Tuning a minibinder against a putative Eubacteriales acetyltransferase

This site asks a binder to handle two kinds of chemistry side by side. A mostly helical stretch of the target exposes a hydrophobic patch of tyrosine, leucine and valine, followed by a run of arginines and lysine. The patch rewards burial, while the basic side chains are costly to pull out of water unless they find polar partners. The target is a putative acetyltransferase from Eubacteriales, possibly a single domain of it, and the binder has 93 residues. All structures and binding effects described here are computed, not measured.

Target sequence: MIEEAQTTDFPELKTIGMACFENSIRTPGENYLASVLFRRYFSKRRFRARQHQGTRIFVYRHQDALVGFYELETDGLLSSLYVDPDHQKKGYGGALLRHAEQLAWQLKLPKLRLDSSQKAVIFYEAHGYQKVKKARYVFGVCMIPMEKQLSKA

Starting binder: MSDAETIIDALARIYTVQEIDALAAHADASSSDEVYILVYIDIEDGEVEFDWAYAGDDYDFDENAVPGPRIRSYLVSKDLYLRALAEARRLRQ

A model of the two together, with the target as the first chain:
């Protein structure tokens, strides 16, 4: 069940985000600064600050366990989409992405934008996203800008 | 507990030795002489969070904007911050 996050969920979202960083986002040769910055980004205070600025945060809850989440900013940036590494390849990522696209459509956003890791490009391409710029590295974290047009009417 | 002790304790509770070393290198690379520090202590779940910004950079947190548990903020010299990192590193051994 996908539902809007409560403040009591944020510690578990931090755990999921940090686990994904270790397994999927972290680029070889990076110092531990990226780890520190991700830990800060997923702090309870920073989640609350983003919500206060209008970011929508949704969680996938399965049998009372949080298995993943996404964050959608007011301007159409999908700034987070993470599934617990222990629950990957079970369709949870696709379900979260489809829910985020539905929300973006309801908010009348013409497109959804994101920065993909190298490993996630195939997942996003399978869901109709296209690379729009060259990959860039920020503190050793690979970011591949991708987007999908939502408005066809 | 002194301001320095509060900062040292938070760093030692949150970060690994490798992360502390990364923070120190990041501070050494900054041209700022001062660091804003936030220590967030959530009395309901016991979580301690640490946030920082070098003076003159974008400063995007406000201790009065988020209702909740105790938040302590400091403006310290970069030298004091580096010494706190060194002490926190020692405690993690």
């Amino acid at each position: 069940m996908i539902e809007e996050a409560q403040t009591t969920d944020f510690p578990e979202l931090k755990t999921i985000g940090m686990a994904c960083f270790e397994n999927s986002i972290r680029t070889p040769g990076e110092n531990y600064l990226a780890s520190v910055l991700f830990r800060r980004y997923f702090s309870k205070r920073r989640f609350r600050a983003r919500q206060h600025q209008g970011t929508r945060i949704f969680v996938y809850r399965h049998q009372d366990a949080l298995v993943g989440f996404y964050e959608l900013e007011t301007d159409g940036l999908l700034s987070s989409l993470y599934v617990d590494p222990d629950h990957q390849k079970k369709g949870y990522g696709g379900a979260l992405l489809r829910h985020a696209e539905q929300l973006a459509w309801q908010l009348k956003l013409p497109k959804l934008r994101l920065d993909s890791s190298q490993k996630a490009v195939i997942f996003y391409e399978a869901h109709g996203y296209q690379k729009v710029k060259k990959a860039r590295y920020v503190f050793g974290v690979c970011m591949i800008p991708m987007e999908k047009q939502l408005s066809k009417a | 507990m002194s301001d320095a002790e509060t900062i040292i304790d938070a760093l030692a509770r949150i970060y690994t030795v490798q992360e502390i070393d990364a923070l120190a290198a990041h501070a050494d690379a900054s041209s700022s002489d001062e660091v804003y520090i936030l220590v967030y202590i959530d009395i309901e779940d016991g979580e301690v969070e640490f946030d920082w910004a070098y003076a003159g950079d974008d400063y995007d947190f406000d201790e009065n904007a988020v209702p909740g548990p105790r938040i302590r903020s400091y403006l310290v010299s970069k030298d004091l911050y580096l010494r706190a990192l060194a002490e926190a590193r020692r405690l993690r051994q």

In the starting model, the binder's second helix, helped by Y15 and W52, covers target Y32, L33, V36 and L37. Acidic residues on the binder's first two strands face target R40, K44, R45 and R46. Each mutant is built on the best design so far, called the baseline, and compared with it. Substitutions always refer to the binder.

The binder carrying D42Y/E49I is predicted to underperform the baseline by a wide margin. In the baseline, D42 on the first strand forms a salt bridge with target K44, and E49 on the second hydrogen-bonds to the backbone of target K44 and R45. Tyrosine has no charge to offer and isoleucine cannot accept those hydrogen bonds. The mutant has no reliable pose, and either loss could be responsible.

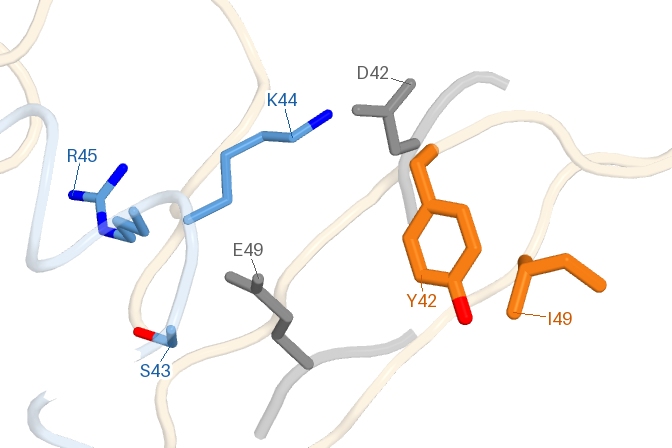
D42Y and E49I near target S43, K44 and R45, with the mutant laid onto the earlier pose; old side chains are gray, new ones orange and target residues blue. Dashes in these pictures mark polar contacts in a single prediction; the text follows the consensus of the predictions, so the two can differ.

Judged against the baseline, the N64E mutant's modelled hold on the target is neither firmer nor looser. The loop asparagine has no lasting contact, whereas glutamate pairs with target R48 and rests against H52. Meanwhile binder L38 loses touch with target R45. That loss may offset the gain, or an exposed salt bridge may simply be worth little. The baseline stays.

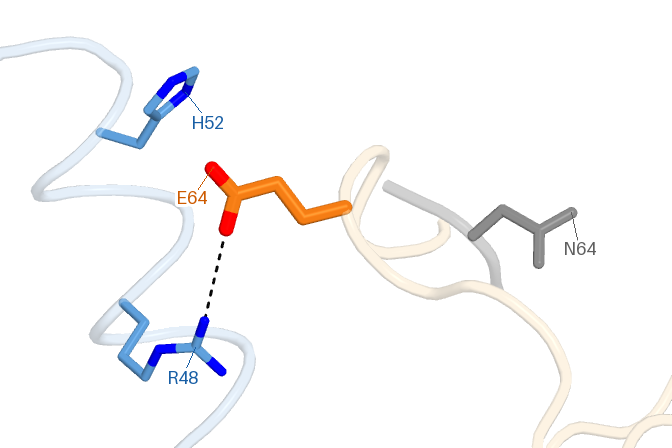
N64E beside target R48 and H52, with the old binder laid onto the new pose.

For D51E/N64E, the computed effect on binding is favorable. On the second strand, D51 forms salt bridges with target R40 and R46. The longer E51 still lies against R40 but now bridges R45 and R46, while E64 makes no persistent contact this time. Nearby, binder E44 gains a salt bridge with target K44, and binder W52 loses contact with target R40. Since N64E alone changes little, the gain probably comes from glutamate's reach into the arginine cluster. Both substitutions enter the baseline.

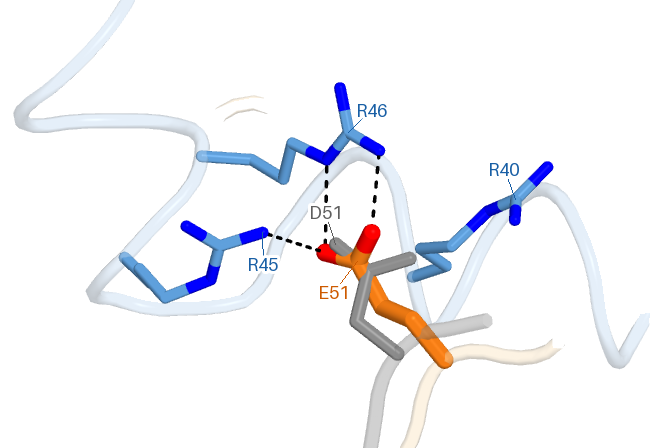
D51E among target R40, R45 and R46.

The prediction for D42R/E49H is a large loss in affinity. Arginine puts a positive charge where D42 pairs with target K44. Histidine replaces a carboxylate that hydrogen-bonds to target S43 and the adjoining backbone. Repulsion and lost hydrogen bonds are both plausible causes, but no dependable pose emerges to tell them apart.

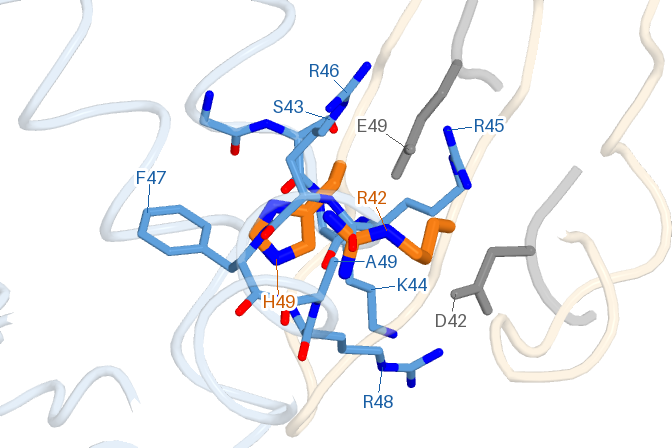
D42R and E49H by target residues F42 through A49, with the mutant laid onto the earlier pose.

For the P67E mutant, predicted affinity stays about level. Neither proline nor glutamate at this loop position holds a contact with the target, and the salt bridge from binder E44 to target K44 disappears. Adding negative charge near a basic surface is apparently not enough by itself, and the substitution is not kept.

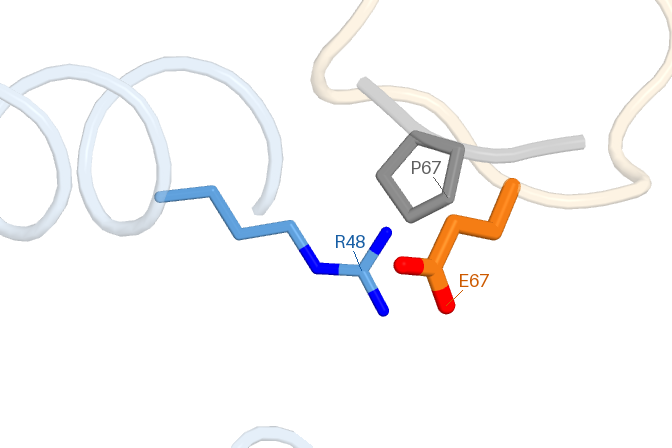
P67E and target R48.

Given E49D/W52F, the model expects diminished binding. Both substitutions shorten second-strand side chains while keeping their character. D49 only grazes target S43 and R45, without the hydrogen bonds of glutamate. F52 gives up tryptophan's packing on target V36 and L37 and merely brushes R40. Binder E51 also loses its salt bridge to target R45. Reach seems to matter here, though this pair cannot show which shortening costs more.

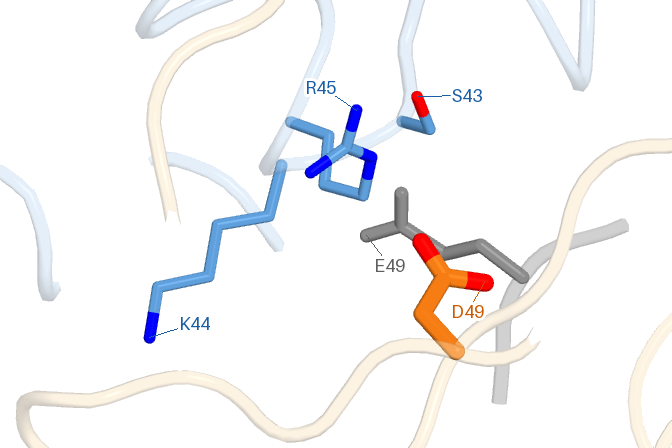
E49D beside target S43, K44 and R45.

With I14E/D42Q, the binder is predicted to fall far short of the baseline. I14, on the first helix, only skims target R39, so it may chiefly support the binder's own fold, a job that suits glutamate poorly. Glutamine at 42 stays polar but cannot form the salt bridge with target K44. The model finds no convincing pose, and either substitution could explain that.

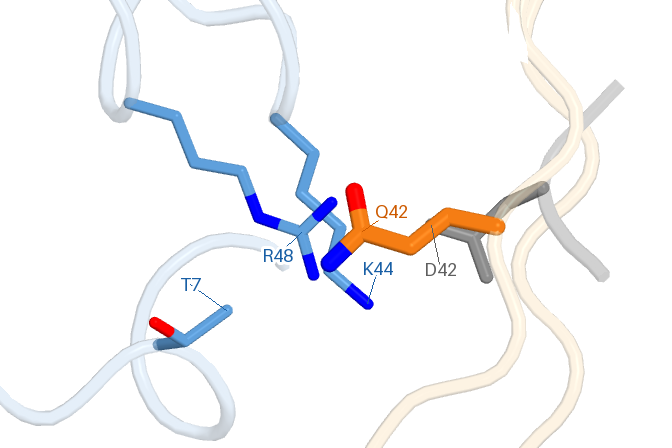
D42Q with target T7, K44 and R48, the mutant laid onto the earlier pose.

The E19D/Y40D mutant's computed grip is much looser than the baseline's. From the second helix, E19 hydrogen-bonds to target S35, lies against V36 and pairs with R39, and aspartate may be too short to do all this. On the first strand, binder Y40 packs against target R45, and aspartate trades that broad ring for a small charged group. With no trustworthy pose, these explanations remain inferences.

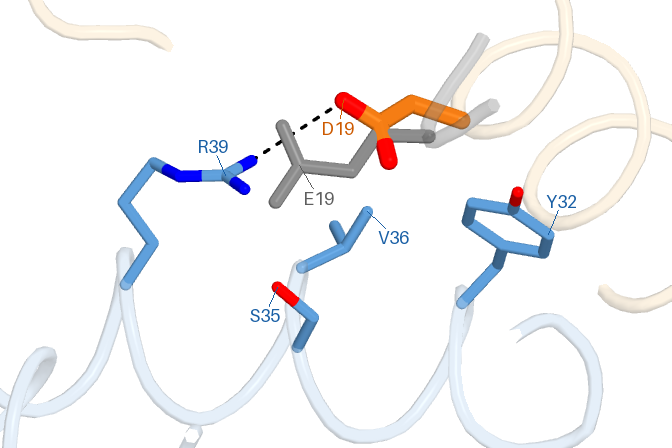
E19D near target Y32, S35, V36 and R39.

For L23W/Y40W, the predicted effect is strongly unfavorable. In the baseline, L23 on the second helix touches target V36, and binder Y40 supports target R45. Both positions stay largely hydrophobic but become bulkier, and the complex no longer settles into a clear pose. Crowding at one or both is a reasonable guess.

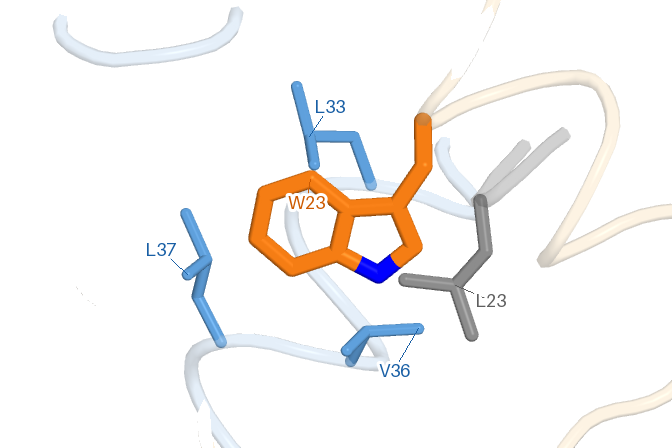
L23W facing target L33, V36 and L37.

The model's read on P69F is a gain in affinity. Proline on the third strand makes no sustained contact, but phenylalanine packs against target K44 and R45. Lysine and arginine have long hydrocarbon stems, and an aromatic ring can cover them while leaving their charged tips solvated, which likely explains the benefit. The backbone of binder P67 also gains a hydrogen bond to target R48. The gain comes despite lost salt bridges from binder E44 to target K44 and from binder E47 to target K14. P69F joins the baseline.

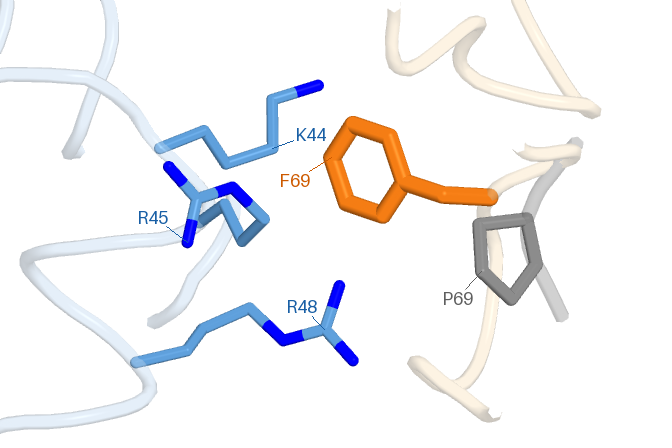
P69F with target K44, R45 and R48.

For the W52F mutant, computed affinity falls. Tryptophan rests on target V36, whereas the smaller phenylalanine keeps no regular contact. The salt bridge from binder E49 to target R45 and the backbone bond from binder P67 to target R48 go too. Here the substitution stands alone, suggesting that the larger ring is needed to reach the hydrophobic patch and may help seat the rest of the binder.

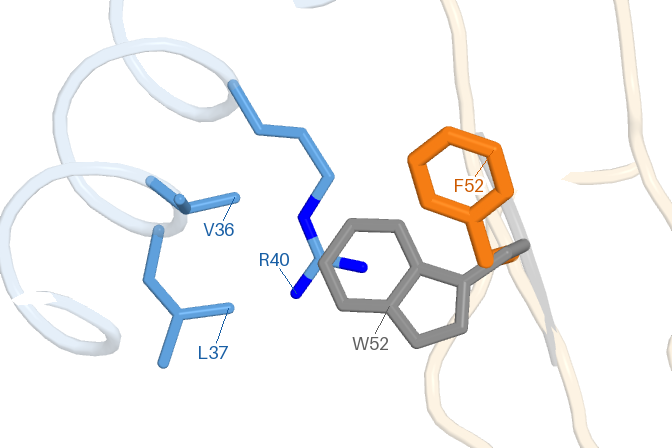
W52F opposite target V36, L37 and R40.

Given T16W/Y40Q, the model expects greatly diminished binding. Binder T16 sits in a loop at the fringe of target R39, where tryptophan adds considerable bulk. Glutamine at 40 removes the ring that lies against target R45. No reliable pose results. Every replacement of binder Y40 has fared badly, but always with a partner substitution, so its own importance is unproven.

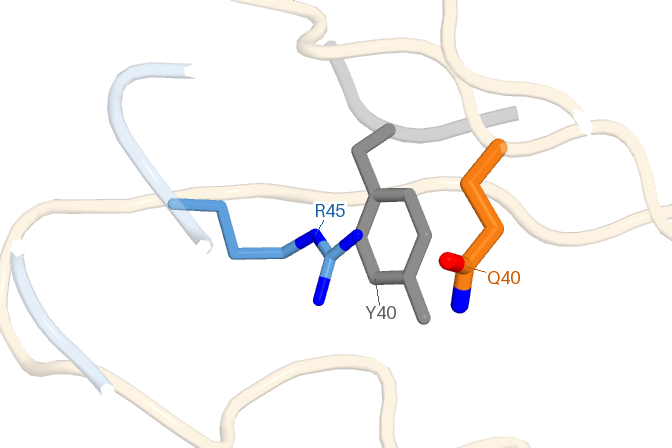
Y40Q beside target R45, with the mutant laid onto the earlier pose.

The binder carrying E51G is predicted to underperform the baseline severely. Glycine removes the side chain that lies along target R40 and bridges R45 and R46, and it may also loosen the strand. This one substitution leaves the complex without a credible pose, which marks E51 as a likely anchor.

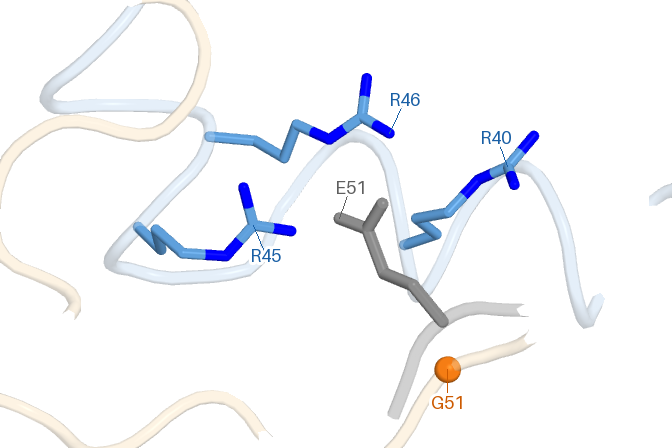
E51G near target R40, R45 and R46, with the mutant laid onto the earlier pose.

Against the baseline, the modelled hold of E19H/V66E is looser. H19 keeps the hydrogen bond to target S35 and the packing on Y32 and V36, but loses the salt bridge with R39. In the loop, E66 retains valine's contact with target R45 and adds a salt bridge to it. One reading is that a new charge pair at R45, already served by binder E51, cannot repay the loss at R39, although neither substitution is tested alone.

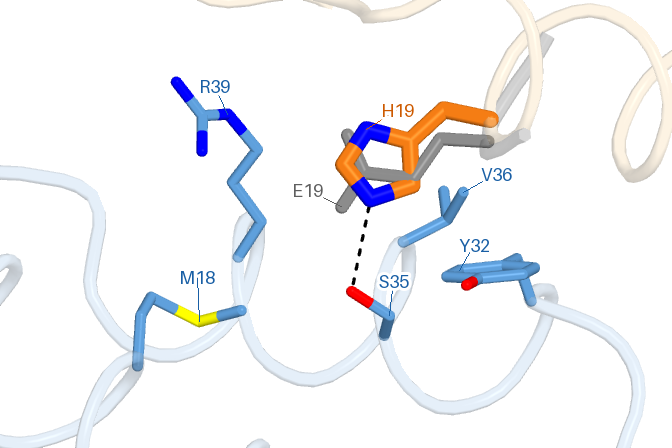
E19H among target M18, Y32, S35, V36 and R39.

For I37V/P67E, the computed effect on binding is favorable. Position 37, on the first strand, has no stable target contact before or after, and E67 keeps the backbone hydrogen bond to target R48 that proline makes. The differences lie elsewhere. Binder E64 now hydrogen-bonds to and rests on target H52, and binder A65 meets target A49, while target R45 loses its salt bridge with binder E49 and its contact with binder V66. The loop may have settled differently, but direct contacts do not explain the gain. P67E was neutral on an earlier baseline, and neither substitution can take sole credit here. Both are carried forward.

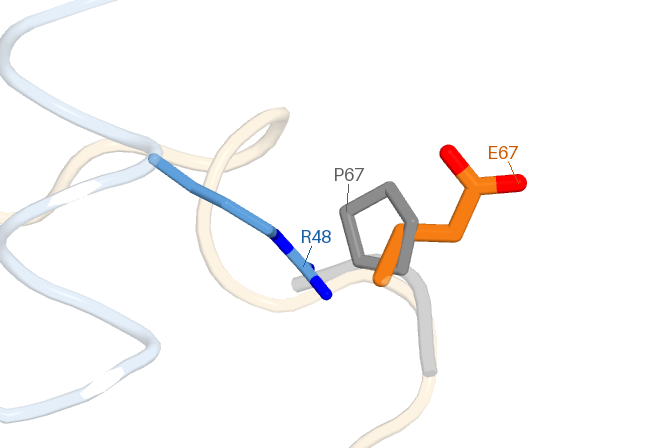
P67E next to target R48.

The prediction for A22L/A65P is a steep drop in affinity. Binder A22, on the second helix, fits against target Y32 and L33, and binder A65 touches target A49. Leucine may overfill the first spot, and proline may distort the loop at the second. The mutant yields no dependable pose in which to check either idea.

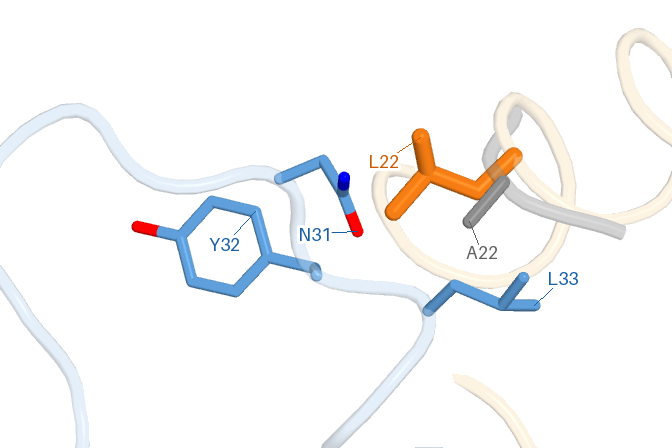
A22L against target N31, Y32 and L33.

For the Q18H/E64D mutant, predicted affinity falls. H18 on the second helix packs against target Y32 much as glutamine does. The shorter D64 scarcely reaches target H52 and loses the hydrogen bond, while binder A65 picks up a contact with target R48. The lost bond is the more visible explanation, but Q18H may contribute, and the baseline stands.

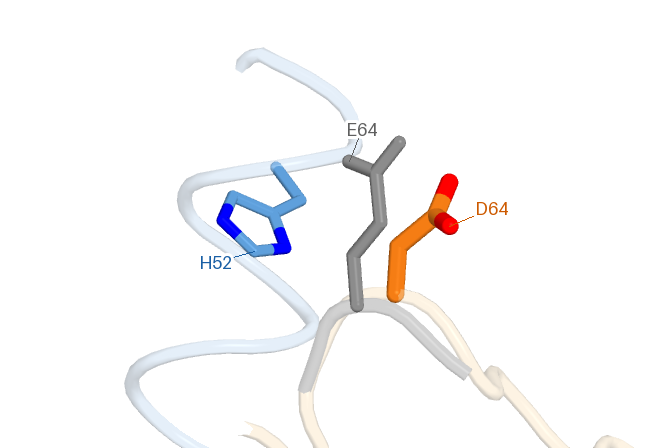
E64D beside target H52.

The best design overall is I37V/D51E/N64E/P67E/P69F. It is predicted to bind far better than the starting binder, and its modelled interface is confident.

Final binder: MSDAETIIDALARIYTVQEIDALAAHADASSSDEVYVLVYIDIEDGEVEFEWAYAGDDYDFDEEAVEGFRIRSYLVSKDLYLRALAEARRLRQ

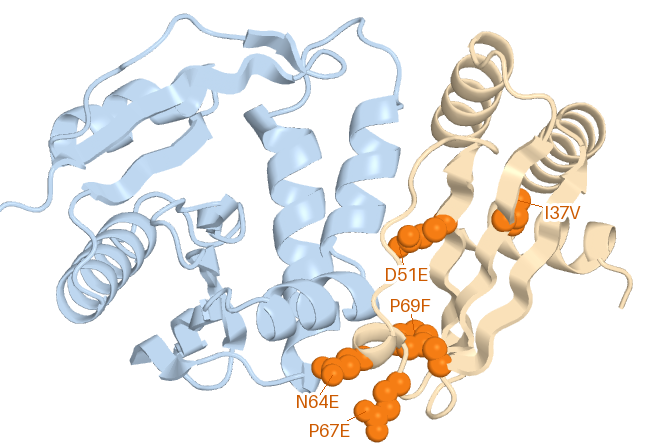
The whole final complex, with the target pale blue, the binder pale orange and side chains that differ from the start shown as orange spheres.

The predictions favor a binder that covers the hydrophobic patch closely and meets the basic stretch with well-placed carboxylates. Over target Y32, L33 and V36, the final binder uses Y15, Q18, A22, L23, H26 and W52, with the clearest evidence for a large ring at 52. Against the basic stretch, the best-supported choices are glutamate at binder 51, reaching target R45 and R46, and phenylalanine at 69, covering target K44 and R45.

With less certainty, because they rest on paired substitutions, the predictions favor keeping binder E19 for target S35 and R39, Y40 for R45, D42 for K44, E49 for S43 and the neighboring backbone, and E64 for H52. They argue against shortening these glutamates, removing the acids that face target K44, or adding bulk at binder 22 and 23. Extra negative charge is no guarantee of a predicted gain: what seems to count is a side chain of the right length arriving at a specific partner.